# Antibody recognition of a charged surface on UreE

An arginine poses a double problem for a binding partner. Its guanidinium group attracts carboxylates and hydrogen-bond acceptors, while its flat faces and hydrocarbon stem can lie against nonpolar side chains. The site considered here, on the urease accessory protein UreE from Halobacteria, mixed arginines with acidic residues and glycine-containing loops. An antibody Fv had to complement these groups well enough to compete with water.

Target sequence: MADRIASDTESVATHRLTIETVGRTSRPRLELPAELDLEAGDVVRLTLDGGEYHARVESNLDGALELRGAFDNTRLARSDDGEDRLAAWVDDSGVDPGRSVLLDVLTEGYHYGLREPGERVVYTARDPPDDSLSRIADSLEE

Starting Fv: VH: QVQLVQSGAEVKKPGASVKVSCKAFGYTFTSYFYHWVRQAPGQGLEWVGWISPADGVTRYAQKFQGRVTMTRDTSISTAYMELSRLRSDDTAVYYCARGISPGSLIPGSWGQGTMVTVSS VL: DIQMTQSPSSVSASVGDRVTIACQASQYIFEELNWYQQRPGKAPQLLIYADDRLHSGVPSRFSGSGSGTDFTLTINSLQPEDFATYYCQQTGRLPYTFGGGTKLEIK

Computed backbone of the complex, before any changes:
């Protein structure tokens, strides 16, 4: 059962992330705080600009975790293929590198929200599948 | 082109209630948040609370909890603030303000203000 | 509640001067600080939000700086219309408290 939860609810942990770019690319990356319960290779659900997308957790050269894109489904997120909704959102927001965005923890390890500072968002929080069906589907992936 | 038009000045006795209105023009009323802020004569600004017209959710400063009620009528694009059990120190100009953009809680556009005078 | 302390409470300046107004939060508010201008008898008007972002239509002589707890509004080359009262406001944590104001007067 999905629950509605506001970004300013006391139970929602909020982290401030800095928008970075890599070299000469326009592709944004968001370094994740170390306290998040995530590992490189994880795919999380990411809500931004009213849409629900999927992002793969990547490891940078220093060993910190980061997000480098957001895609319409888990397969696209794993293959880094298709339209990058994170890049589109950053571009549409007009946020310069070095500025902050806010990461809301909706379901630890599974579902996160992104917003600009000063926004209040009401999310539909998702829970991961409770059984091994998700793992079986993933293990059958080619 | 954003315009917020508030109701006219009110004179009330202690113990009464007042209801101030704020009508929005030129945009989608339910897409924004609406703040109420007051200013006593010669004093600074004091945040009272906000309302989300889409779902009616409100947040009030603790000082006003129990005496303030914020409502809206989406059919006429109007937000309301009602303050009960009025005291002389509630005498102030009451402003409504809209968020700068949909989803934003940053007060941007302001109404002209409504003077509420509480005197015996 | 987060207390917002503005200084100075008033300042006298001449047209063409550069003026700096300070605002300090009692708790860390990240980048969620707004600045307003209020001319006598008028409603407040948003100048700057998110510490340093200029609101649409606000002249570029206004700028914001700082983060966390210490914030500054700077007005370069004062114009006659800039003589007003200025307020900071935090919108990071409820209630969204204002500073006490800084009155900018013509010398």
């Amino acid at each position: 059962m999905a629950d509605r939860i506001a970004s300013d609810t006391e139970s929602v942990a909020t982290h401030r992330l800095t928008i970075e770019t890599v070299g000469r690319t326009s592709r944004p990356r968001l370094e994740l705080p170390a306290e998040l319960d995530l590992e490189a290779g994880d795919v999380v659900r990411l809500t931004l600009d009213g849409g629900e997308y999927h992002a793969r957790v990547e490891s940078n050269l220093d060993g910190a975790l980061e997000l480098r894109g957001a895609f319409d489904n888990t397969r696209l997120a794993r293959s880094d293929d298709g339209e990058d909704r994170l890049a589109a959102w950053v571009d549409d927001s007009g946020v310069d590198p070095g500025r902050s965005v806010l990461l809301d923890v909706l379901t630890e390890g599974y579902h996160y929200g992104l917003r600009e500072p000063g926004e209040r968002v009401v999310y539909t929080a998702r829970d991961p599948p409770d059984d091994s069906l998700s793992r079986i589907a993933d293990s059958l992936e080619e | 082109q954003v315009q917020l038009v508030q109701s006219g000045a009110e004179v009330k006795k202690p113990g009464a209630s007042v209801k101030v209105s704020c009508k929005a023009f030129g945009y989608t009323f339910t897409s924004y948040f609406y703040h109420w802020v007051r200013q006593a004569p010669g004093q600074g600004l004091e945040w009272v609370g906000w309302i989300s017209p889409a779902d009616g959710v409100t947040r009030y400063a603790q000082k006003f909890q129990g005496r303030v009620t914020m409502t809206r009528d989406t059919s006429i694009s109007t937000a309301y603030m009602e303050l009960s059990r009025l005291r002389s120190d509630d005498t102030a100009v009451y402003y409504c303000a809209r968020g700068i953009s949909p989803g934003s809680l940053i007060p941007g556009s302001w109404g002209q203000g409504t003077m509420v005078t509480v005197s015996s | 509640d987060i207390q917002m302390t503005q200084s100075p409470s008033s300042v006298s300046a001449s047209v063409g001067d550069r003026v700096t107004i300070a605002c300090q939060a009692s708790q860390y508010i990240f980048e969620e600080l707004n600045w307003y201008q209020q001319r006598p008898g008028k409603a407040p008007q948003l100048l700057i939000y998110a510490d340093d972002r200029l609101h649409s239509g606000v002249p570029s002589r206004f700028s914001g700086s700082g983060s966390g707890t210490d914030f500054t509004l700077t007005i370069n080359s004062l114009q006659p219309e800039d003589f007003a009262t200025y307020y900071c406001q935090q919108t990071g944590r409820l209630p969204y408290t204002f500073g006490g104001g800084t009155k900018l007067e013509i010398k």

All structures were computed, and the effect of each replacement was inferred from the predicted interface rather than measured. Numbering runs sequentially along each chain, following no antibody convention. Antibody residues carry the prefix VH or VL, and residues without one belong to the target.

In the starting model, VH met Gly118 and Arg120, while VL reached Arg16, Arg99, Ser100 and the loop around Pro117. Each step made one replacement in the parent sequence, meaning the best design up to that point, and was judged against it.

## 1. VL Ala50Tyr

The VL Ala50Tyr variant was predicted to bind worse. In CDR-L2, the alanine had hydrogen-bonded to Arg99 through its backbone, whereas the tyrosine variant could not be placed reliably on the target. A backbone contact requires close approach, which a bulky ring may have obstructed. Alanine was kept.

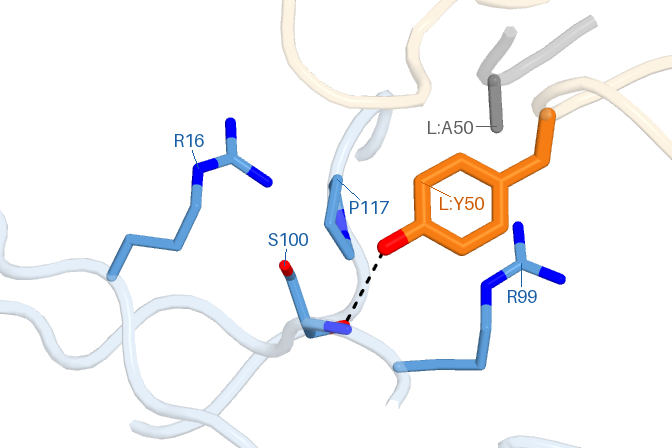
VL Ala50Tyr is shown near Arg16, Arg99, Ser100 and Pro117, with the old side chain gray, the new one orange and target residues blue. Here and below, any dashes link polar atoms that lie close in one sampled model; the text goes by what most predictions agree on, which may be fewer bonds.

## 2. VH Leu105Asp

VH Leu105Asp came out far behind in the prediction and was dropped. The leucine, in CDR-H3, had joined its backbone to that of Gly118 by a hydrogen bond and rested against Arg120. With aspartate, the arrangement of the complex became uncertain. Although an acid might seem to suit an arginine, this position probably needed nonpolar surface, and a carboxylate is costly to withdraw from water.

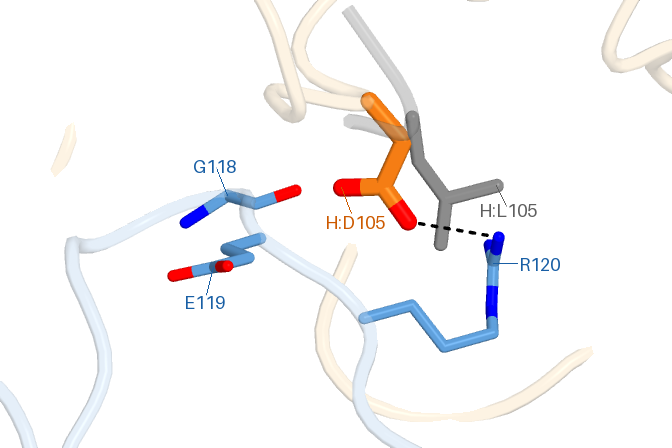
VH Leu105Asp is shown with target Gly118, Glu119 and Arg120.

## 3. VL Arg53Tyr

The predicted effect of VL Arg53Tyr was negative. This CDR-L2 arginine had formed a salt bridge with Glu116 and lain against Arg99 despite their like charges. No dependable binding geometry emerged for tyrosine, so the cause could have been the lost charge, the rigid ring or both. The parent sequence stood.

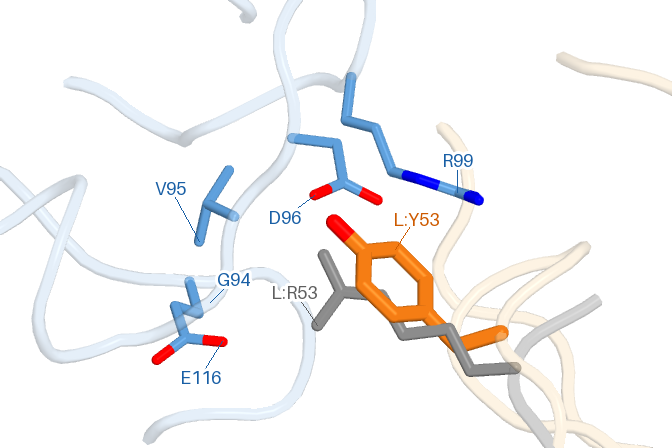
VL Arg53Tyr appears among target Gly94, Val95, Asp96, Arg99 and Glu116.

## 4. VL Asp52Trp

VL Asp52Trp was expected to hurt binding greatly and was not retained. The aspartate, also in CDR-L2, had made a salt bridge with Arg99, and the variant's position on the target was left in doubt. Tryptophan can stack on arginine, but here its large neutral ring apparently could not substitute for a compact negative charge.

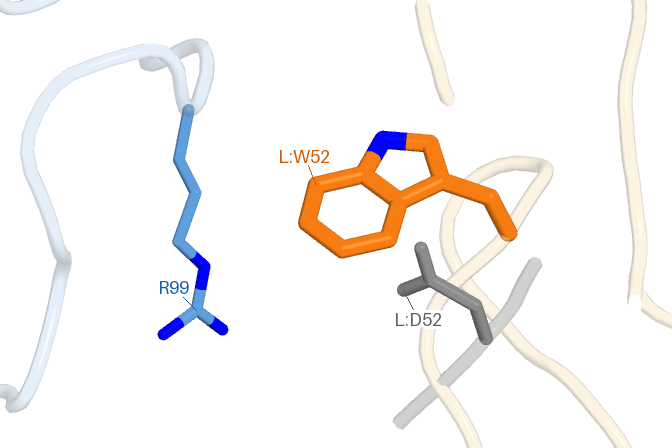
VL Asp52Trp is drawn beside target Arg99.

## 5. VH Phe33Ile

VH Phe33Ile came out far ahead in the prediction and entered the parent sequence. Both side chains touched Arg120 from CDR-H1, and the main differences lay in neighboring CDR-H2. There Arg120 gained a hydrogen bond from VH Ser52, a salt bridge with VH Asp55 and nonpolar contact with VH Val57, and it no longer sat near the positive VH Arg59. VL Arg53 also ceased to lean on Arg99. The smaller, branched isoleucine plausibly let Arg120 settle where both its charge and its nonpolar surface were matched.

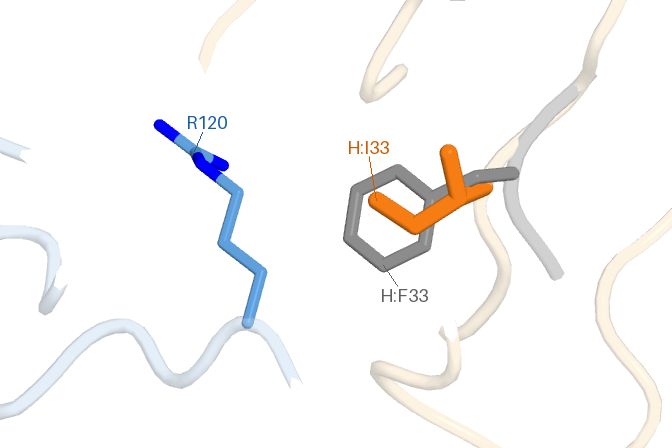
VH Phe33Ile is shown next to target Arg120.

## 6. VH Val57Glu

With VH Val57Glu, the Fv was predicted to bind much worse. Glutamate exchanged the valine's nonpolar contact with Arg120 for a salt bridge. However, VH Ser52 lost its hydrogen bond to Arg120, VH Arg59 again approached that like charge, and VL Arg53 lost its pairing with Glu116. The added ion pair seemed to cost more in disrupted surroundings than it returned, and valine stayed.

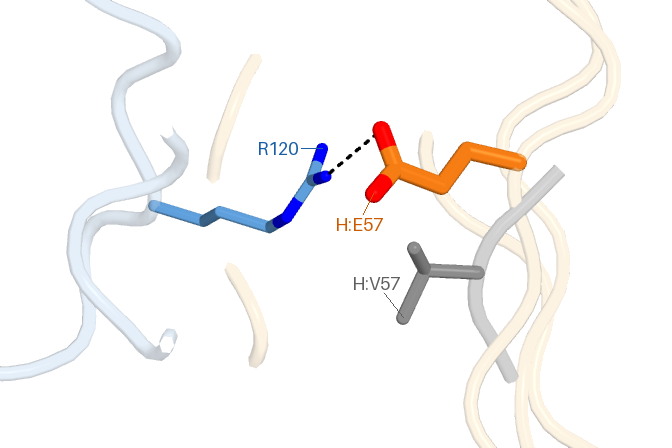
VH Val57Glu appears with target Arg120.

## 7. VL Phe30Tyr

VL Phe30Tyr left predicted binding essentially unchanged. Either ring lay against Arg16 from CDR-L1, suggesting that the shared aromatic surface did the work and that the hydroxyl added little. The parent sequence kept phenylalanine.

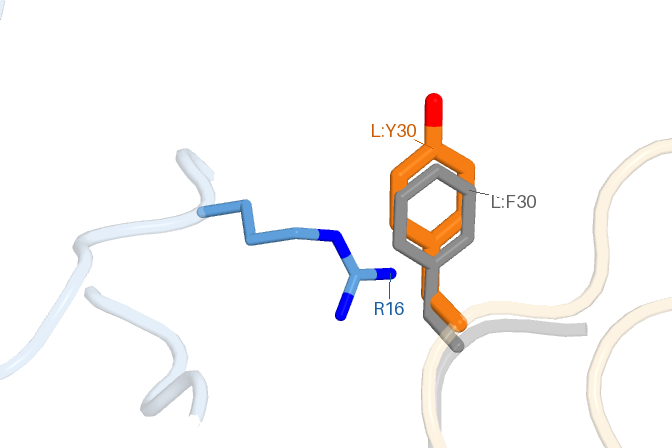
VL Phe30Tyr is drawn with target Arg16.

## 8. VH Ser101Lys

The predicted effect of VH Ser101Lys was roughly neutral, and it was not carried forward. The CDR-H3 serine had no consistent partner on the target, while lysine reached Glu116 to form a salt bridge. That attraction may only have repaid the cost of desolvating the charges and restraining a flexible side chain.

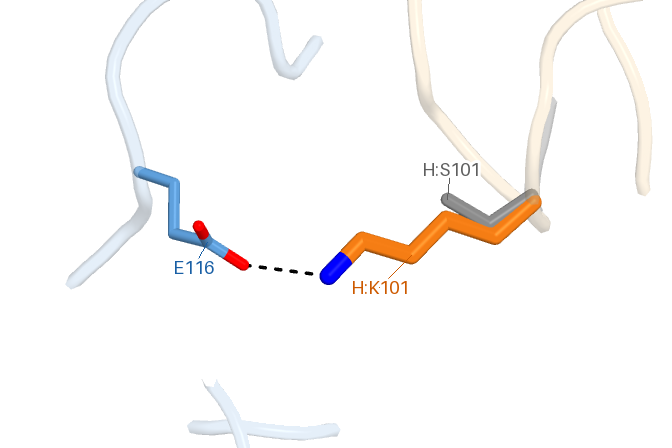
VH Ser101Lys is shown beside target Glu116.

## 9. VL Gly92Tyr

VL Gly92Tyr was expected to help binding and joined the parent sequence. Glycine had made no lasting contact from this CDR-L3 position, but tyrosine rested against Arg16. Aromatic rings suit arginine through dispersion and cation–π attraction, and fuller coverage of that side chain was the likely benefit.

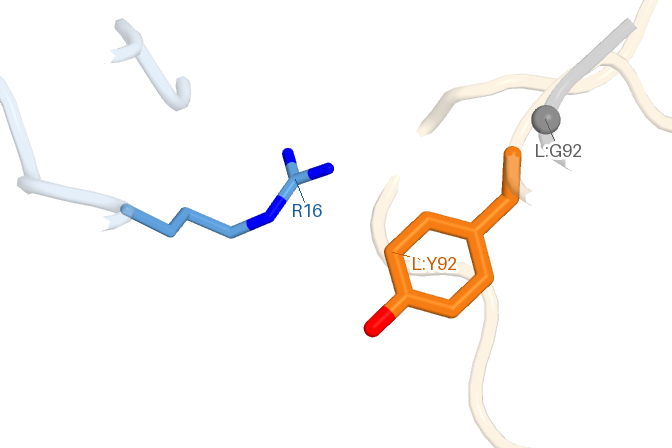
VL Gly92Tyr appears next to target Arg16.

## 10. VL Tyr92Ser

VL Tyr92Ser fell far behind in the prediction, so tyrosine remained. Serine gave up the contact with Arg16, and the Fv shifted on the target. Arg120 lost VH Ile33, VH Asp55 and VH Val57 as partners and came near VH Arg59. New contacts, of VH Ile106 with Gly118 and VL Phe30 with Thr14, did not compensate. Since serine also bears a hydroxyl, the ring was probably what mattered, perhaps by steadying the orientation of the whole Fv.

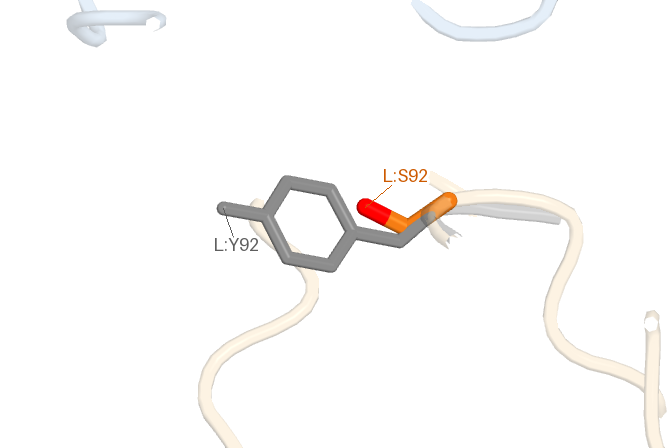
VL Tyr92Ser is shown with the old binder laid onto the new pose and no target residue close enough to be drawn.

## 11. VL Thr91Tyr

The VL Thr91Tyr variant was predicted to bind better and became the parent sequence. Threonine had not consistently reached the target from CDR-L3, whereas tyrosine lay against Gly118. Glycine leaves its backbone accessible, and the broad ring presumably covered a surface beyond the shorter residue's reach.

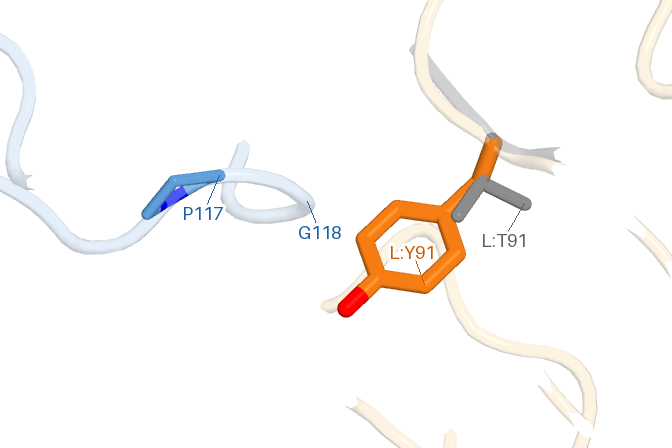
VL Thr91Tyr is drawn with target Pro117 and Gly118.

## 12. VL Phe30Leu

For VL Phe30Leu, the predicted effect was strongly negative, and phenylalanine was retained. Leucine still touched Arg16, so the contacts alone did not explain the loss. Taken with the tolerance of tyrosine in step 7, the result suggested that Arg16 favored a flat aromatic face over aliphatic bulk.

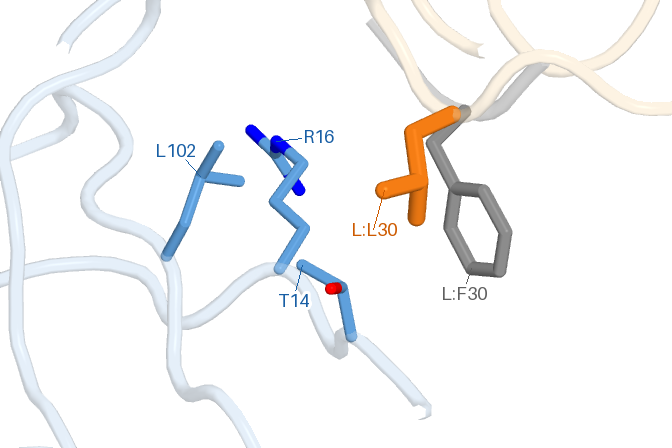
VL Phe30Leu appears with target Thr14, Arg16 and Leu102, with the old binder laid onto the new pose.

## 13. VL Arg53Lys

VL Arg53Lys came out about level in the prediction and was not adopted. Lysine remained near the like charge of Arg99, but traded the Glu116 salt bridge for a hydrogen bond to the Gly94 backbone. That bridge therefore appeared replaceable. What tyrosine had lacked in step 3 was more likely a flexible chain with a positive tip.

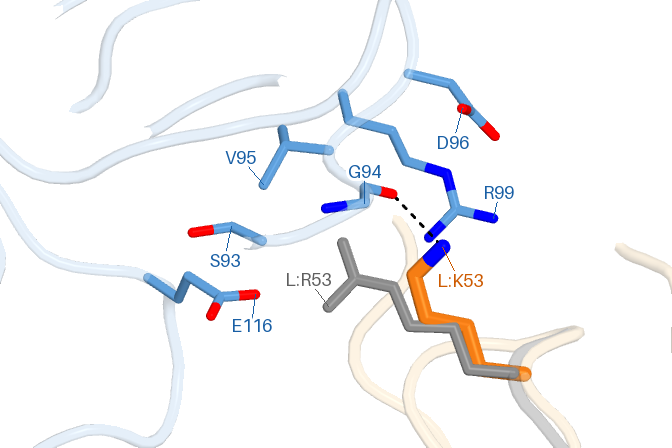
VL Arg53Lys is shown with target Ser93 through Asp96, Arg99 and Glu116.

## 14. VH Leu105Asp

Repeated in the current parent sequence, VH Leu105Asp was again expected to hurt binding greatly. The leucine now lay against Gly118 as well as Arg120 and still made its backbone hydrogen bond, while aspartate once more yielded no trustworthy placement. Gains elsewhere had apparently not relieved the need for nonpolar contact here, and leucine stayed.

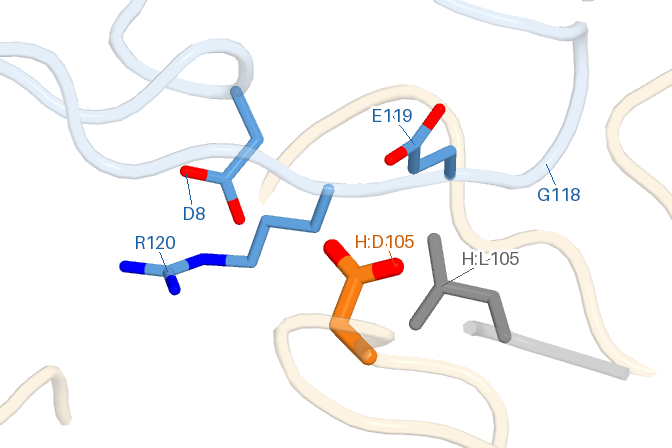
VH Leu105Asp is drawn among target Asp8, Gly118, Glu119 and Arg120.

## 15. VL Glu32Asp

VL Glu32Asp made little difference to predicted binding. The shorter CDR-L1 acid preserved the salt bridge with Arg16 but lost touch with Pro117, while VL Glu31 gained a salt bridge to Arg16. Charge seemed to matter more than reach, or else the changes offset each other. The parent sequence kept glutamate.

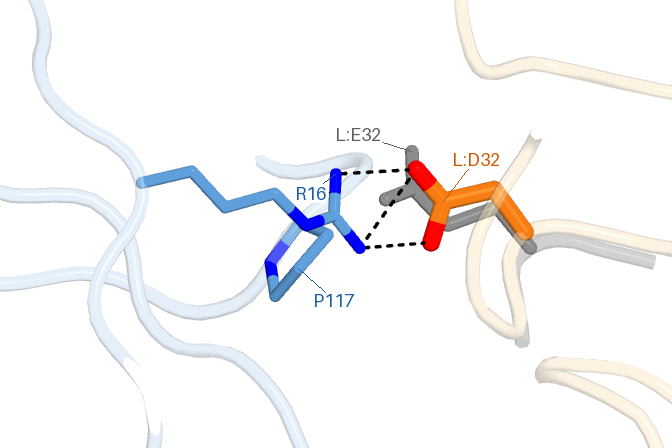
VL Glu32Asp appears beside target Arg16 and Pro117.

## What the site favored

The best design overall carried VH Phe33Ile, VL Gly92Tyr and VL Thr91Tyr. It was predicted to bind far better than the starting Fv, and its interface was modelled with confidence.

Final Fv: VH: QVQLVQSGAEVKKPGASVKVSCKAFGYTFTSYIYHWVRQAPGQGLEWVGWISPADGVTRYAQKFQGRVTMTRDTSISTAYMELSRLRSDDTAVYYCARGISPGSLIPGSWGQGTMVTVSS VL: DIQMTQSPSSVSASVGDRVTIACQASQYIFEELNWYQQRPGKAPQLLIYADDRLHSGVPSRFSGSGSGTDFTLTINSLQPEDFATYYCQQYYRLPYTFGGGTKLEIK

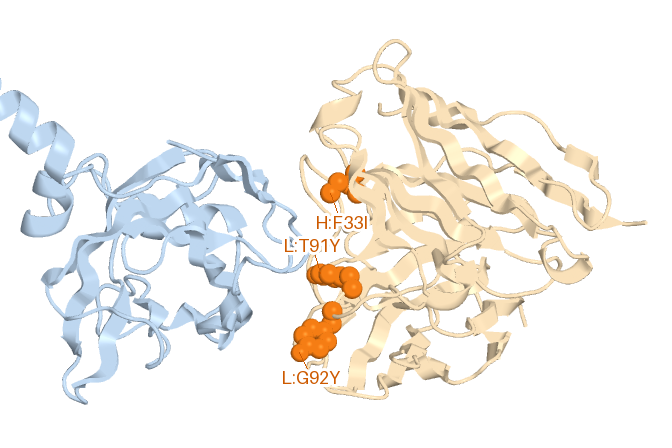
The whole final complex is shown with the target pale blue, the binder pale orange and the side chains that differ from the start as orange spheres.

Around Arg120, the predictions favored an enclosure of mixed chemistry. VH Ile33, VH Trp50, VH Val57 and VH Leu105 supplied nonpolar surface, while VH Ser52 and VH Asp55 met the charged end. Backbone hydrogen bonds joined VH Gly103 to Arg120 and VH Leu105 to Gly118, and the ring of VL Tyr91 also covered that glycine.

At Arg16, they favored aromatic rings at VL positions 30 and 92, with either acid acceptable at VL position 32. Near Arg99, the preferred combination was a small residue at VL position 50, a carboxylate at VL position 52 and a flexible cation at VL position 53.

The predictions argued against large rings at those CDR-L2 positions or at VH position 33, against removing the rings beside Arg16, and against acids in place of VH Val57 or VH Leu105. A new salt bridge at the replaced position was not enough to improve predicted binding. The favored designs paired the target's charges while keeping well-fitted nonpolar and aromatic surfaces around them.